# Reshaping a minibinder against a Lentzea ferric uptake regulator

The binder covered a mostly helical surface near the N-terminus of a Fur family transcriptional regulator, the ferric uptake regulator from Lentzea. The target's first helix and the loops and helices around it presented a mix of hydrophobic side chains and arginines.

Target sequence: MNQSQQIINMRFVLAVLGRDGAFIRAHELHRRIHDLGRPIGMSTVYRALRDLVKRELVDVMVGEHSQRWYRRCSSRPHHHLVCSMCHSTVEIPAHSSPLPAWVTEEATGFTDVVVRVTITGTCAECT

The starting 92-residue minibinder: GELVRILEAKTKDFDIFLFPDENMPEALFFKIEKNGKVERVGSIKKSDAEKIKTRKEFLEALKKAGLEKYGVTEEDIEIKEGNENNVDELLQ

Here is the predicted structure of the unmutated complex.
Amino acid sequence: MNQSQQIINMRFVLAVLGRDGAFIRAHELHRRIHDLGRPIGMSTVYRALRDLVKRELVDVMVGEHSQRWYRRCSSRPHHHLVCSMCHSTVEIPAHSSPLPAWVTEEATGFTDVVVRVTITGTCAECT
Amino acid sequence: GELVRILEAKTKDFDIFLFPDENMPEALFFKIEKNGKVERVGSIKKSDAEKIKTRKEFLEALKKAGLEKYGVTEEDIEIKEGNENNVDELLQ
């Protein structure tokens, strides 16, 4: 059963990701956690990340070859602008960037819709 | 579910939190997070940590661990309790 240990693992993952970190891979997160004296397994890290993403405390981005990248998010709805080379990230408040009508039209009939947009490209420093 | 307590200091520059280490089951470790980097900076016995109920008591524990140099104040300190029924609050 989930219990206190799962909550503690999720809190630790959040702490290690940090508040303004870049997107990182789960393997890198696991390595950082191991180096800090908490040798939990990869499956435990994935479960914590899954639960944190479900709770909207961690963002997931799917990169090339279906690789998943993770980042601790802010407490507000937001979008991301991410450099594909260095993974430098800018959070864009959702209310400041209206979405095209087709995005909301595809969700017709759904309730509690959340839209997350990630824009990827090459930043000026990596051009 | 079992009751979980979270004791931490959050500042504009860093966070300090307590976390276990399976190799040392009778202790909790003060860890500092800054810019995605985490270091261990001190420790406390689990039995002593369980006695901490107030922000002032956590601040005294930081001082006892030699961590006054980080300049944490009571305003920075959060103490939260809960279980699986209020996980989101505990994780904030």

Every structure and binding effect here is a model's prediction, presumably a reasonable guess, and none was measured. In each round, a script made swaps in the running best, the strongest predicted binder so far.

## Round 1: K31→F/L91→E

K31→F/L91→E was predicted to bind worse, and the variant had no reliable pose. Binder K31 had hydrogen-bonded to the backbone of target L36, which a phenylalanine side chain cannot do. L91, in the binder's third helix, had nestled against target M10, R11, L14 and L57, probably a poor home for a charge.

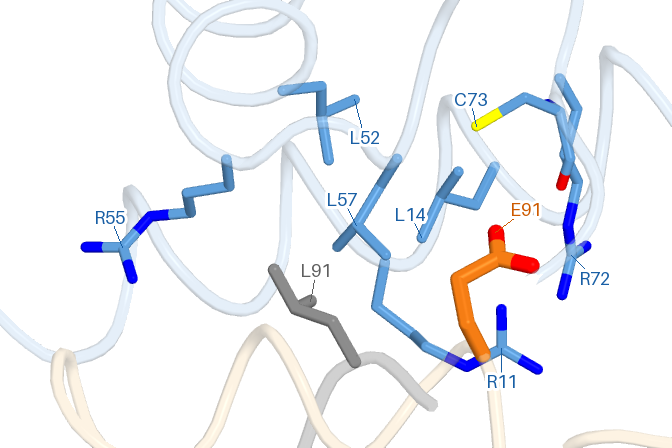
L91→E overlaid on the earlier pose near target R11, L14 and L57, with the old side chain gray, the new one orange and target residues blue. The close-ups each come from a single predicted structure, whose polar contacts are dashed; the discussion ignores those that don't recur across predictions.

## Round 2: E84→R/D88→E

Predicted binding was worse with E84→R/D88→E, and the model could not place the binder with confidence. Loop residue E84 had only grazed target I7, but D88, in the third helix, had formed a salt bridge with target R55. Glutamate kept the charge, though its extra length may have spoiled the geometry.

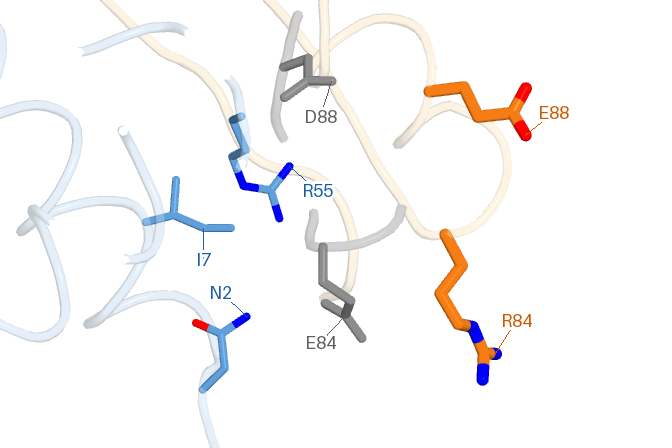
E84→R/D88→E overlaid on the earlier pose beside target I7 and R55.

## Round 3: E8→F/K10→W/E22→S

The E8→F/K10→W/E22→S variant was predicted to bind worse, with its position uncertain. Phenylalanine could not replace the first-strand salt bridge from E8 to target R11, one possible cost. K10 had made no lasting contact, and loop residue E22 had rested on target P39.

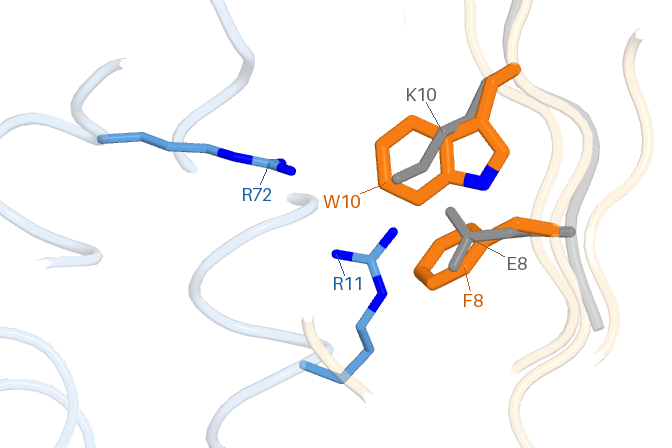
E8→F/K10→W overlaid on the earlier pose near target R11 and R72.

## Round 4: I6→Q/D21→N

I6→Q/D21→N gave worse predicted binding and no dependable pose. First-strand I6 had leaned on target R11, and loop residue D21 on target G37. Arginine's hydrocarbon stem offers a nonpolar surface, which glutamine may have suited less well.

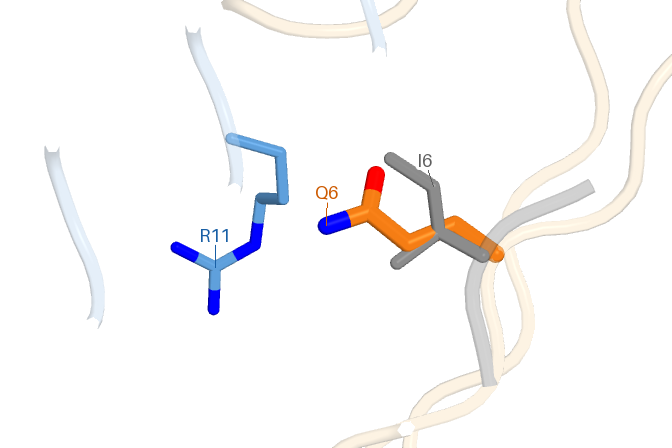
I6→Q overlaid on the earlier pose beside target R11.

## Round 5: E2→Q/F19→A/V87→L

With E2→Q/F19→A/V87→L, the binder was expected to bind worse, and its placement was unresolved. E2 had hydrogen-bonded to target S4, and V87 had fitted against target I7 and R55. Second-strand F19 had covered target I8 and F12, so cutting it to alanine plausibly left a gap.

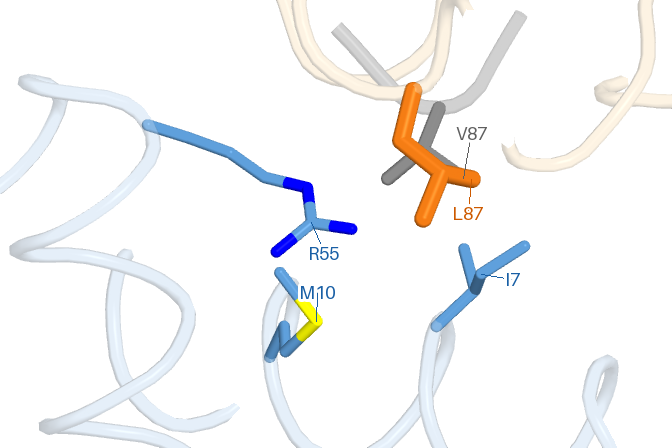
V87→L beside target I7, M10 and R55.

## Round 6: N83→S/E84→Q

The loop swaps N83→S/E84→Q were predicted to make binding worse and yielded no trustworthy pose. Both original residues had merely brushed target I7, so the contacts did not explain the result.

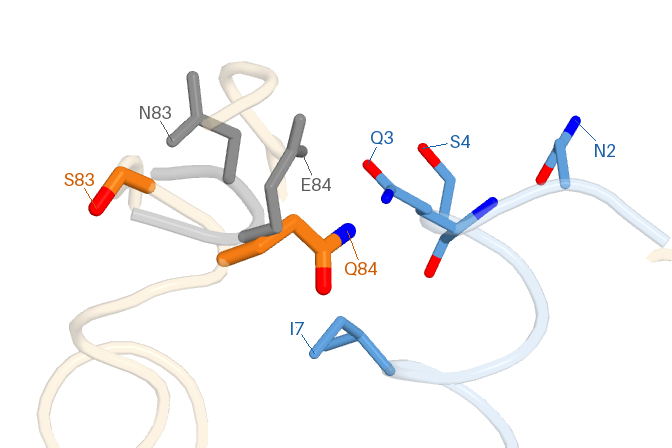
N83→S/E84→Q near target S4 and I7.

## Round 7: I6→V/E33→R

I6→V/E33→R was also predicted to bind worse, without a settled pose. Valine had less bulk to offer target R11. Third-strand E33 had lain against target G18, and an arginine there may have been repelled by neighboring target R19. The starting design remained the running best.

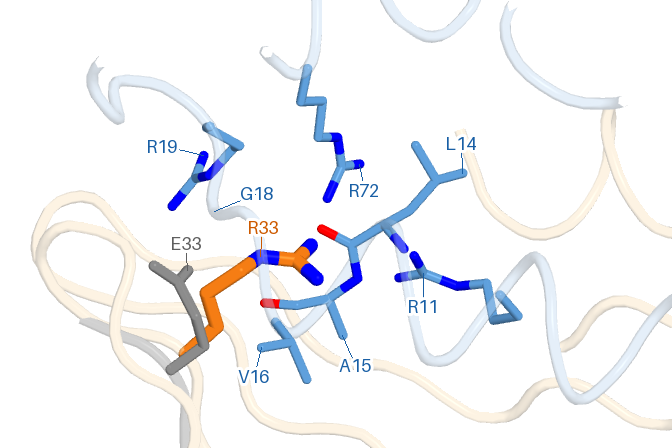
E33→R overlaid on the earlier pose near target G18 and R19.

## Round 8: E33→S/R40→K/S47→K

E33→S/R40→K/S47→K was predicted to bind far better and became the running best. Serine gave up the contact with target G18, fourth-strand K40 just reached target L36, and K47, in the binder's first helix, stayed out of contact.

The pose shifted, however. Binder T11 and D15 let go of target R19, and binder V38 left target V16. In exchange, F17 settled on target R11, D21 formed a salt bridge with target R38, and E22 made a backbone hydrogen bond to target Q5. The gain probably came from this repositioning, though no single swap could be credited.

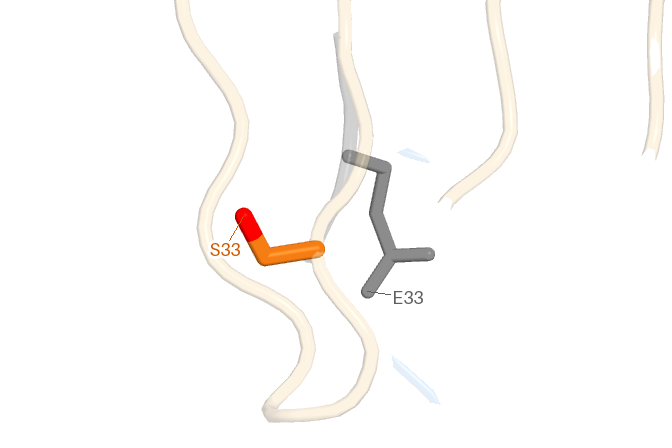
E33→S with the old binder overlaid on the new pose and no target residue close enough to draw.

## Round 9: V4→N/F19→T/N83→F

Predicted binding became far worse with V4→N/F19→T/N83→F, and no convincing pose emerged. First-strand V4 had sat against target S4 and I7, and F19 against target R11 and F12, while N83 was peripheral. Putting polar groups at the two nonpolar contacts was a likely cause.

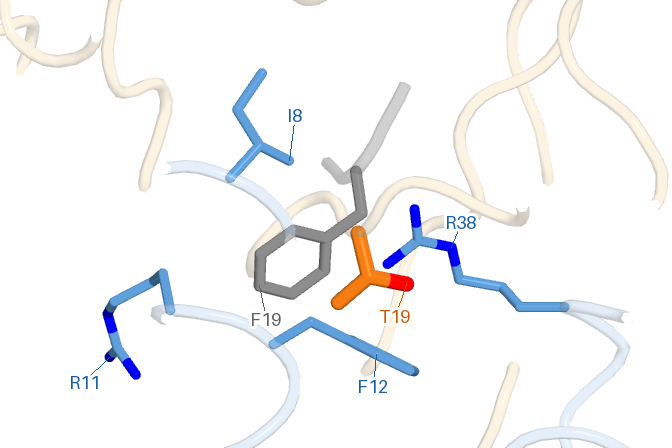
F19→T overlaid on the earlier pose among target I8, R11, F12 and R38.

## Round 10: E8→K/E22→Y/N83→H

The model predicted far worse binding for E8→K/E22→Y/N83→H. E8 had been only lightly touching target R11, but lysine brought a like charge close to it, suggesting repulsion. Y22 kept the backbone bond to target Q5 and traded target M1 for S4 and I8. H83 made no stable contact.

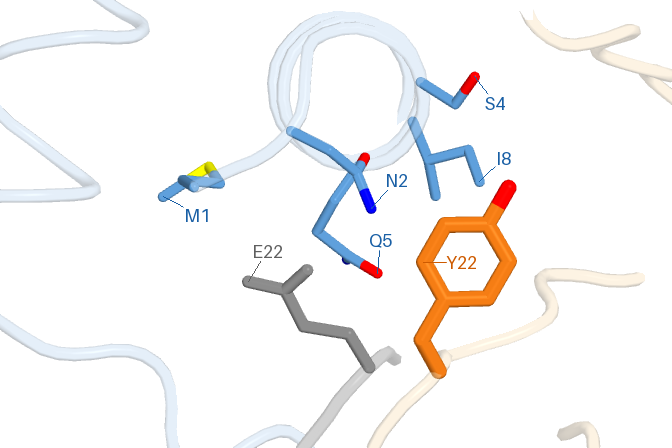
E22→Y beside target M1, S4, Q5 and I8.

## Round 11: P20→N/E39→Q

P20→N/E39→Q was predicted to bind worse. The loop proline had pressed against target I8, which asparagine scarcely reached, while binder position 39 remained at the fringe of target L36. F19 gained contacts, but E22 lost its bond to target Q5 and F30 left target R38. Proline's rigid ring may have held the loop in shape.

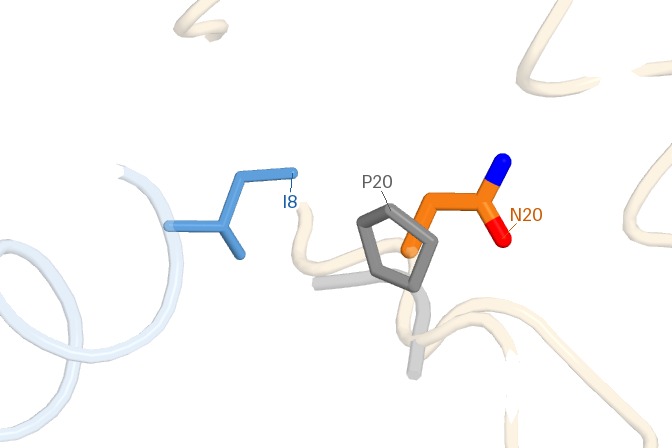
P20→N beside target I8.

## Round 12: E8→Y/F19→Y

Two tyrosines, E8→Y/F19→Y, made predicted binding worse. Y8 skimmed target R11 much as glutamate had. Y19 kept target F12 but moved from R11 toward I8 and R38. Although L90 gained a backbone bond to target R11, P20 and E22 lost their holds on target I8 and Q5, perhaps because the added hydroxyl displaced their loop.

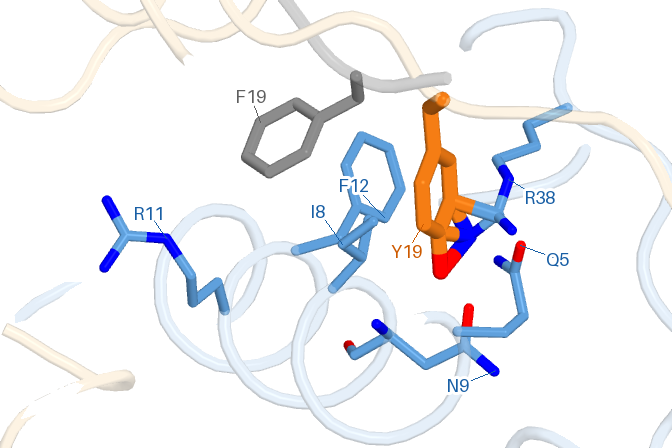
F19→Y among target I8, R11, F12 and R38.

## Round 13: N23→D/F30→Y

N23→D/F30→Y was predicted to bind better and was carried forward. Binder position 23 made no persistent contact before or after. On the third strand, Y30 preserved phenylalanine's packing against target F12, L36 and R38 and added a hydrogen bond to the L36 backbone. That made it the likelier contributor, though it was not tested alone. F19 also gained a backbone bond to target R38, and E2 gained bonds to target N2 and S4.

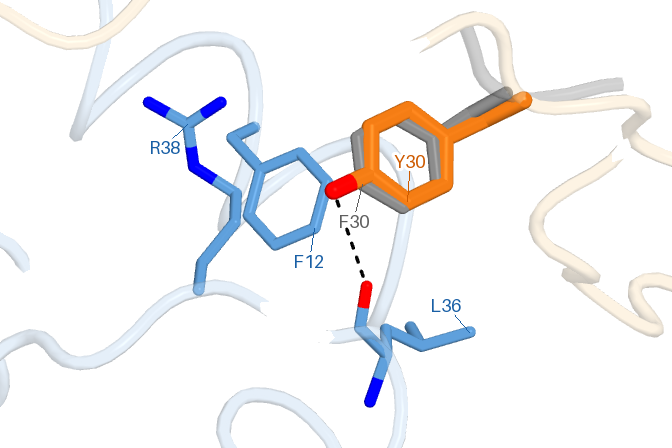
F30→Y against target F12, L36 and R38.

## Round 14: Y30→E/L91→M

The Y30→E/L91→M variant was expected to bind far worse. E30 formed a salt bridge with target R38 but abandoned target L36, while D21 lost its own bridge to that arginine. M91 kept leucine's contacts and also reached target I7. Losing the aromatic ring and its hydroxyl therefore seemed the more probable cause.

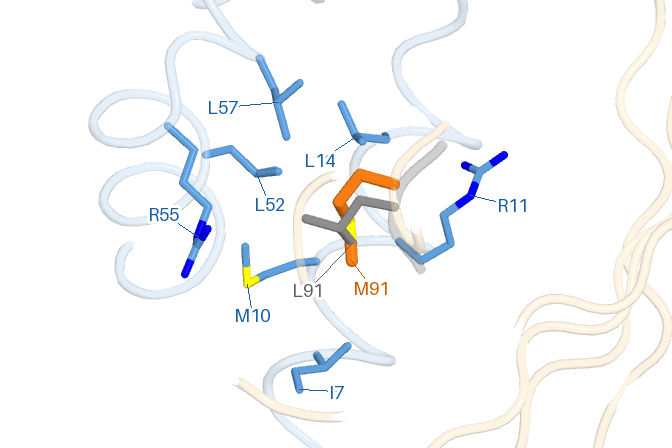
L91→M among target I7, M10, R11, L14 and L57.

## Round 15: L3→K/V72→I

L3→K/V72→I left predicted binding about the same, and neither swap was kept. Near the binder's N-terminus, K3 replaced a glancing contact with a backbone bond to target S4, while E2 lost side-chain bonds to target N2 and S4, possibly an even trade. Loop position 72 stayed off the interface.

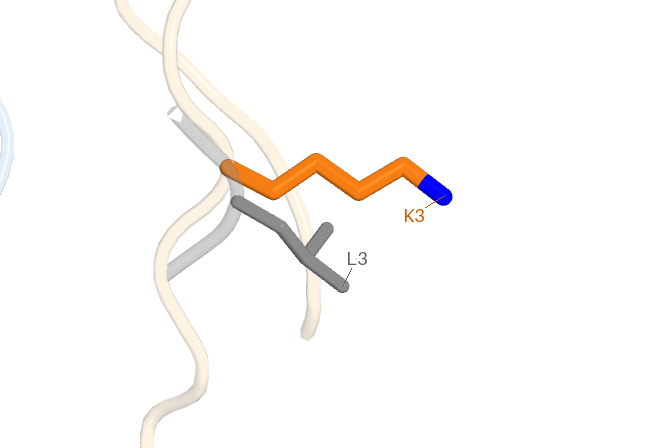
L3→K, with no target residue close enough to draw.

## Round 16: I6→D/N83→H/L91→E

Binding was predicted to be far worse with I6→D/N83→H/L91→E. D6 added a salt bridge to target R11, and H83 rested against target I7. E91, however, left the patch around target M10 and L14 and only skirted target R19, L57 and S74. As in round 1, glutamate seemed ill-suited to that hydrophobic site.

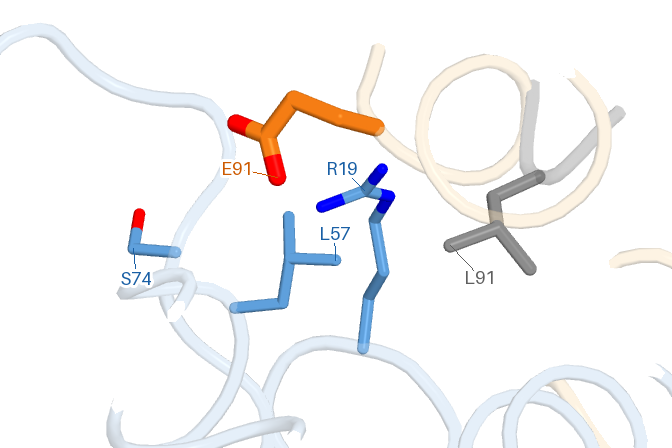
L91→E near target R19, L57 and S74, with the old binder overlaid on the new pose.

## Round 17: P20→F/I32→V

P20→F/I32→V was predicted to bind worse. P20 had made a backbone bond to target R38, whereas F20 held no regular contact, and neighboring F19 lost its bond to that arginine too. The shorter V32, on the third strand, hardly reached target A15, where isoleucine had packed. Proline again appeared to support the loop.

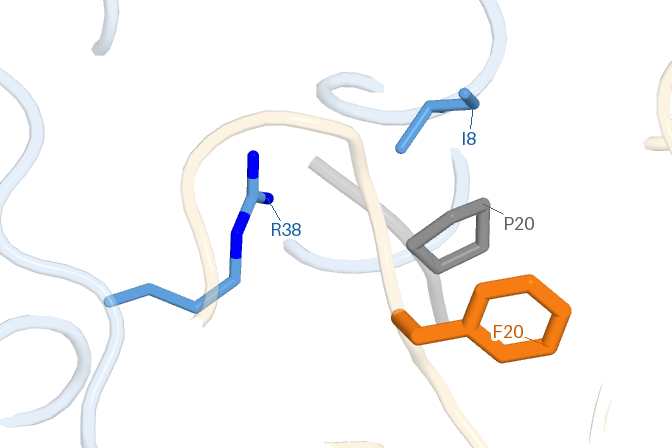
P20→F near target I8 and R38.

## Round 18: E2→F/F17→Q

With E2→F/F17→Q, predicted binding was better, and this became the running best. F2 gave up the bonds to target N2 and S4 without finding a new partner. Second-strand Q17 replaced packing against target R11 with a hydrogen bond, and L90 gained a backbone bond to the same arginine. These bonds may have outweighed both the losses and the approach of positively charged binder K80 to target R11.

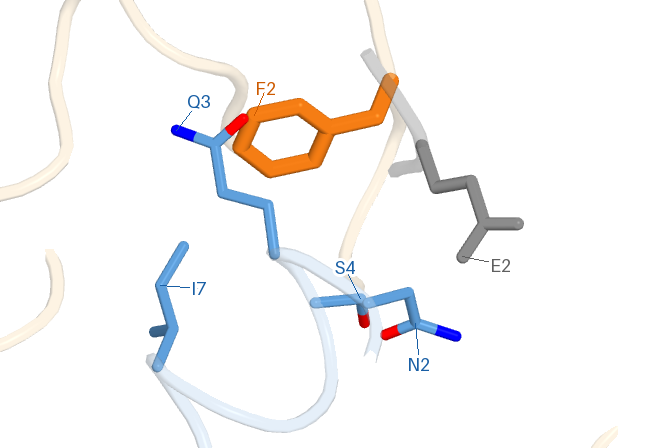
E2→F near target N2, S4 and I7.

## The resulting design

The best design overall carried E2→F/F17→Q/N23→D/F30→Y/E33→S/R40→K/S47→K. It was predicted to bind far better than the start, with a confidently modelled interface.

Final sequence: GFLVRILEAKTKDFDIQLFPDEDMPEALFYKISKNGKVEKVGSIKKKDAEKIKTRKEFLEALKKAGLEKYGVTEEDIEIKEGNENNVDELLQ

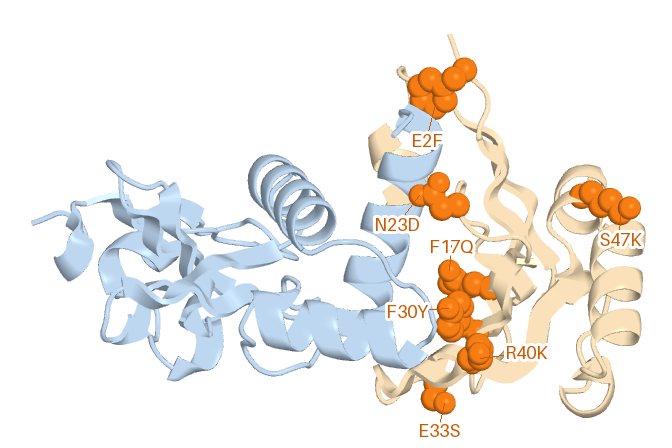
The final complex, with the target pale blue, the binder pale orange and side chains that differ from the start shown as orange spheres.

## What this target wants

Because swaps always came in groups, these preferences are inferences. The predictions favored nonpolar side chains along the target's first helix: binder V4, V87 and L90 on target I7, F19 on target F12, and L91 on target M10 and L57.

Target R11 was a hub, met by packing from I6 and F19, a salt bridge from E8 and hydrogen bonds from Q17 and L90. Target R38 was held by backbone bonds from F19 and P20 and by the ring of Y30, which also hydrogen-bonded to target L36. Acidic D21 and D88 paired with target R38 and R55.

The predictions argued against shrinking F19, replacing P20, putting a positive charge at binder position 8, or placing glutamate at binder position 30 or 91. They favored keeping the hydrophobic contacts and adding hydrogen bonds around them, since variants that gained a salt bridge while surrendering such contacts were predicted to bind far worse.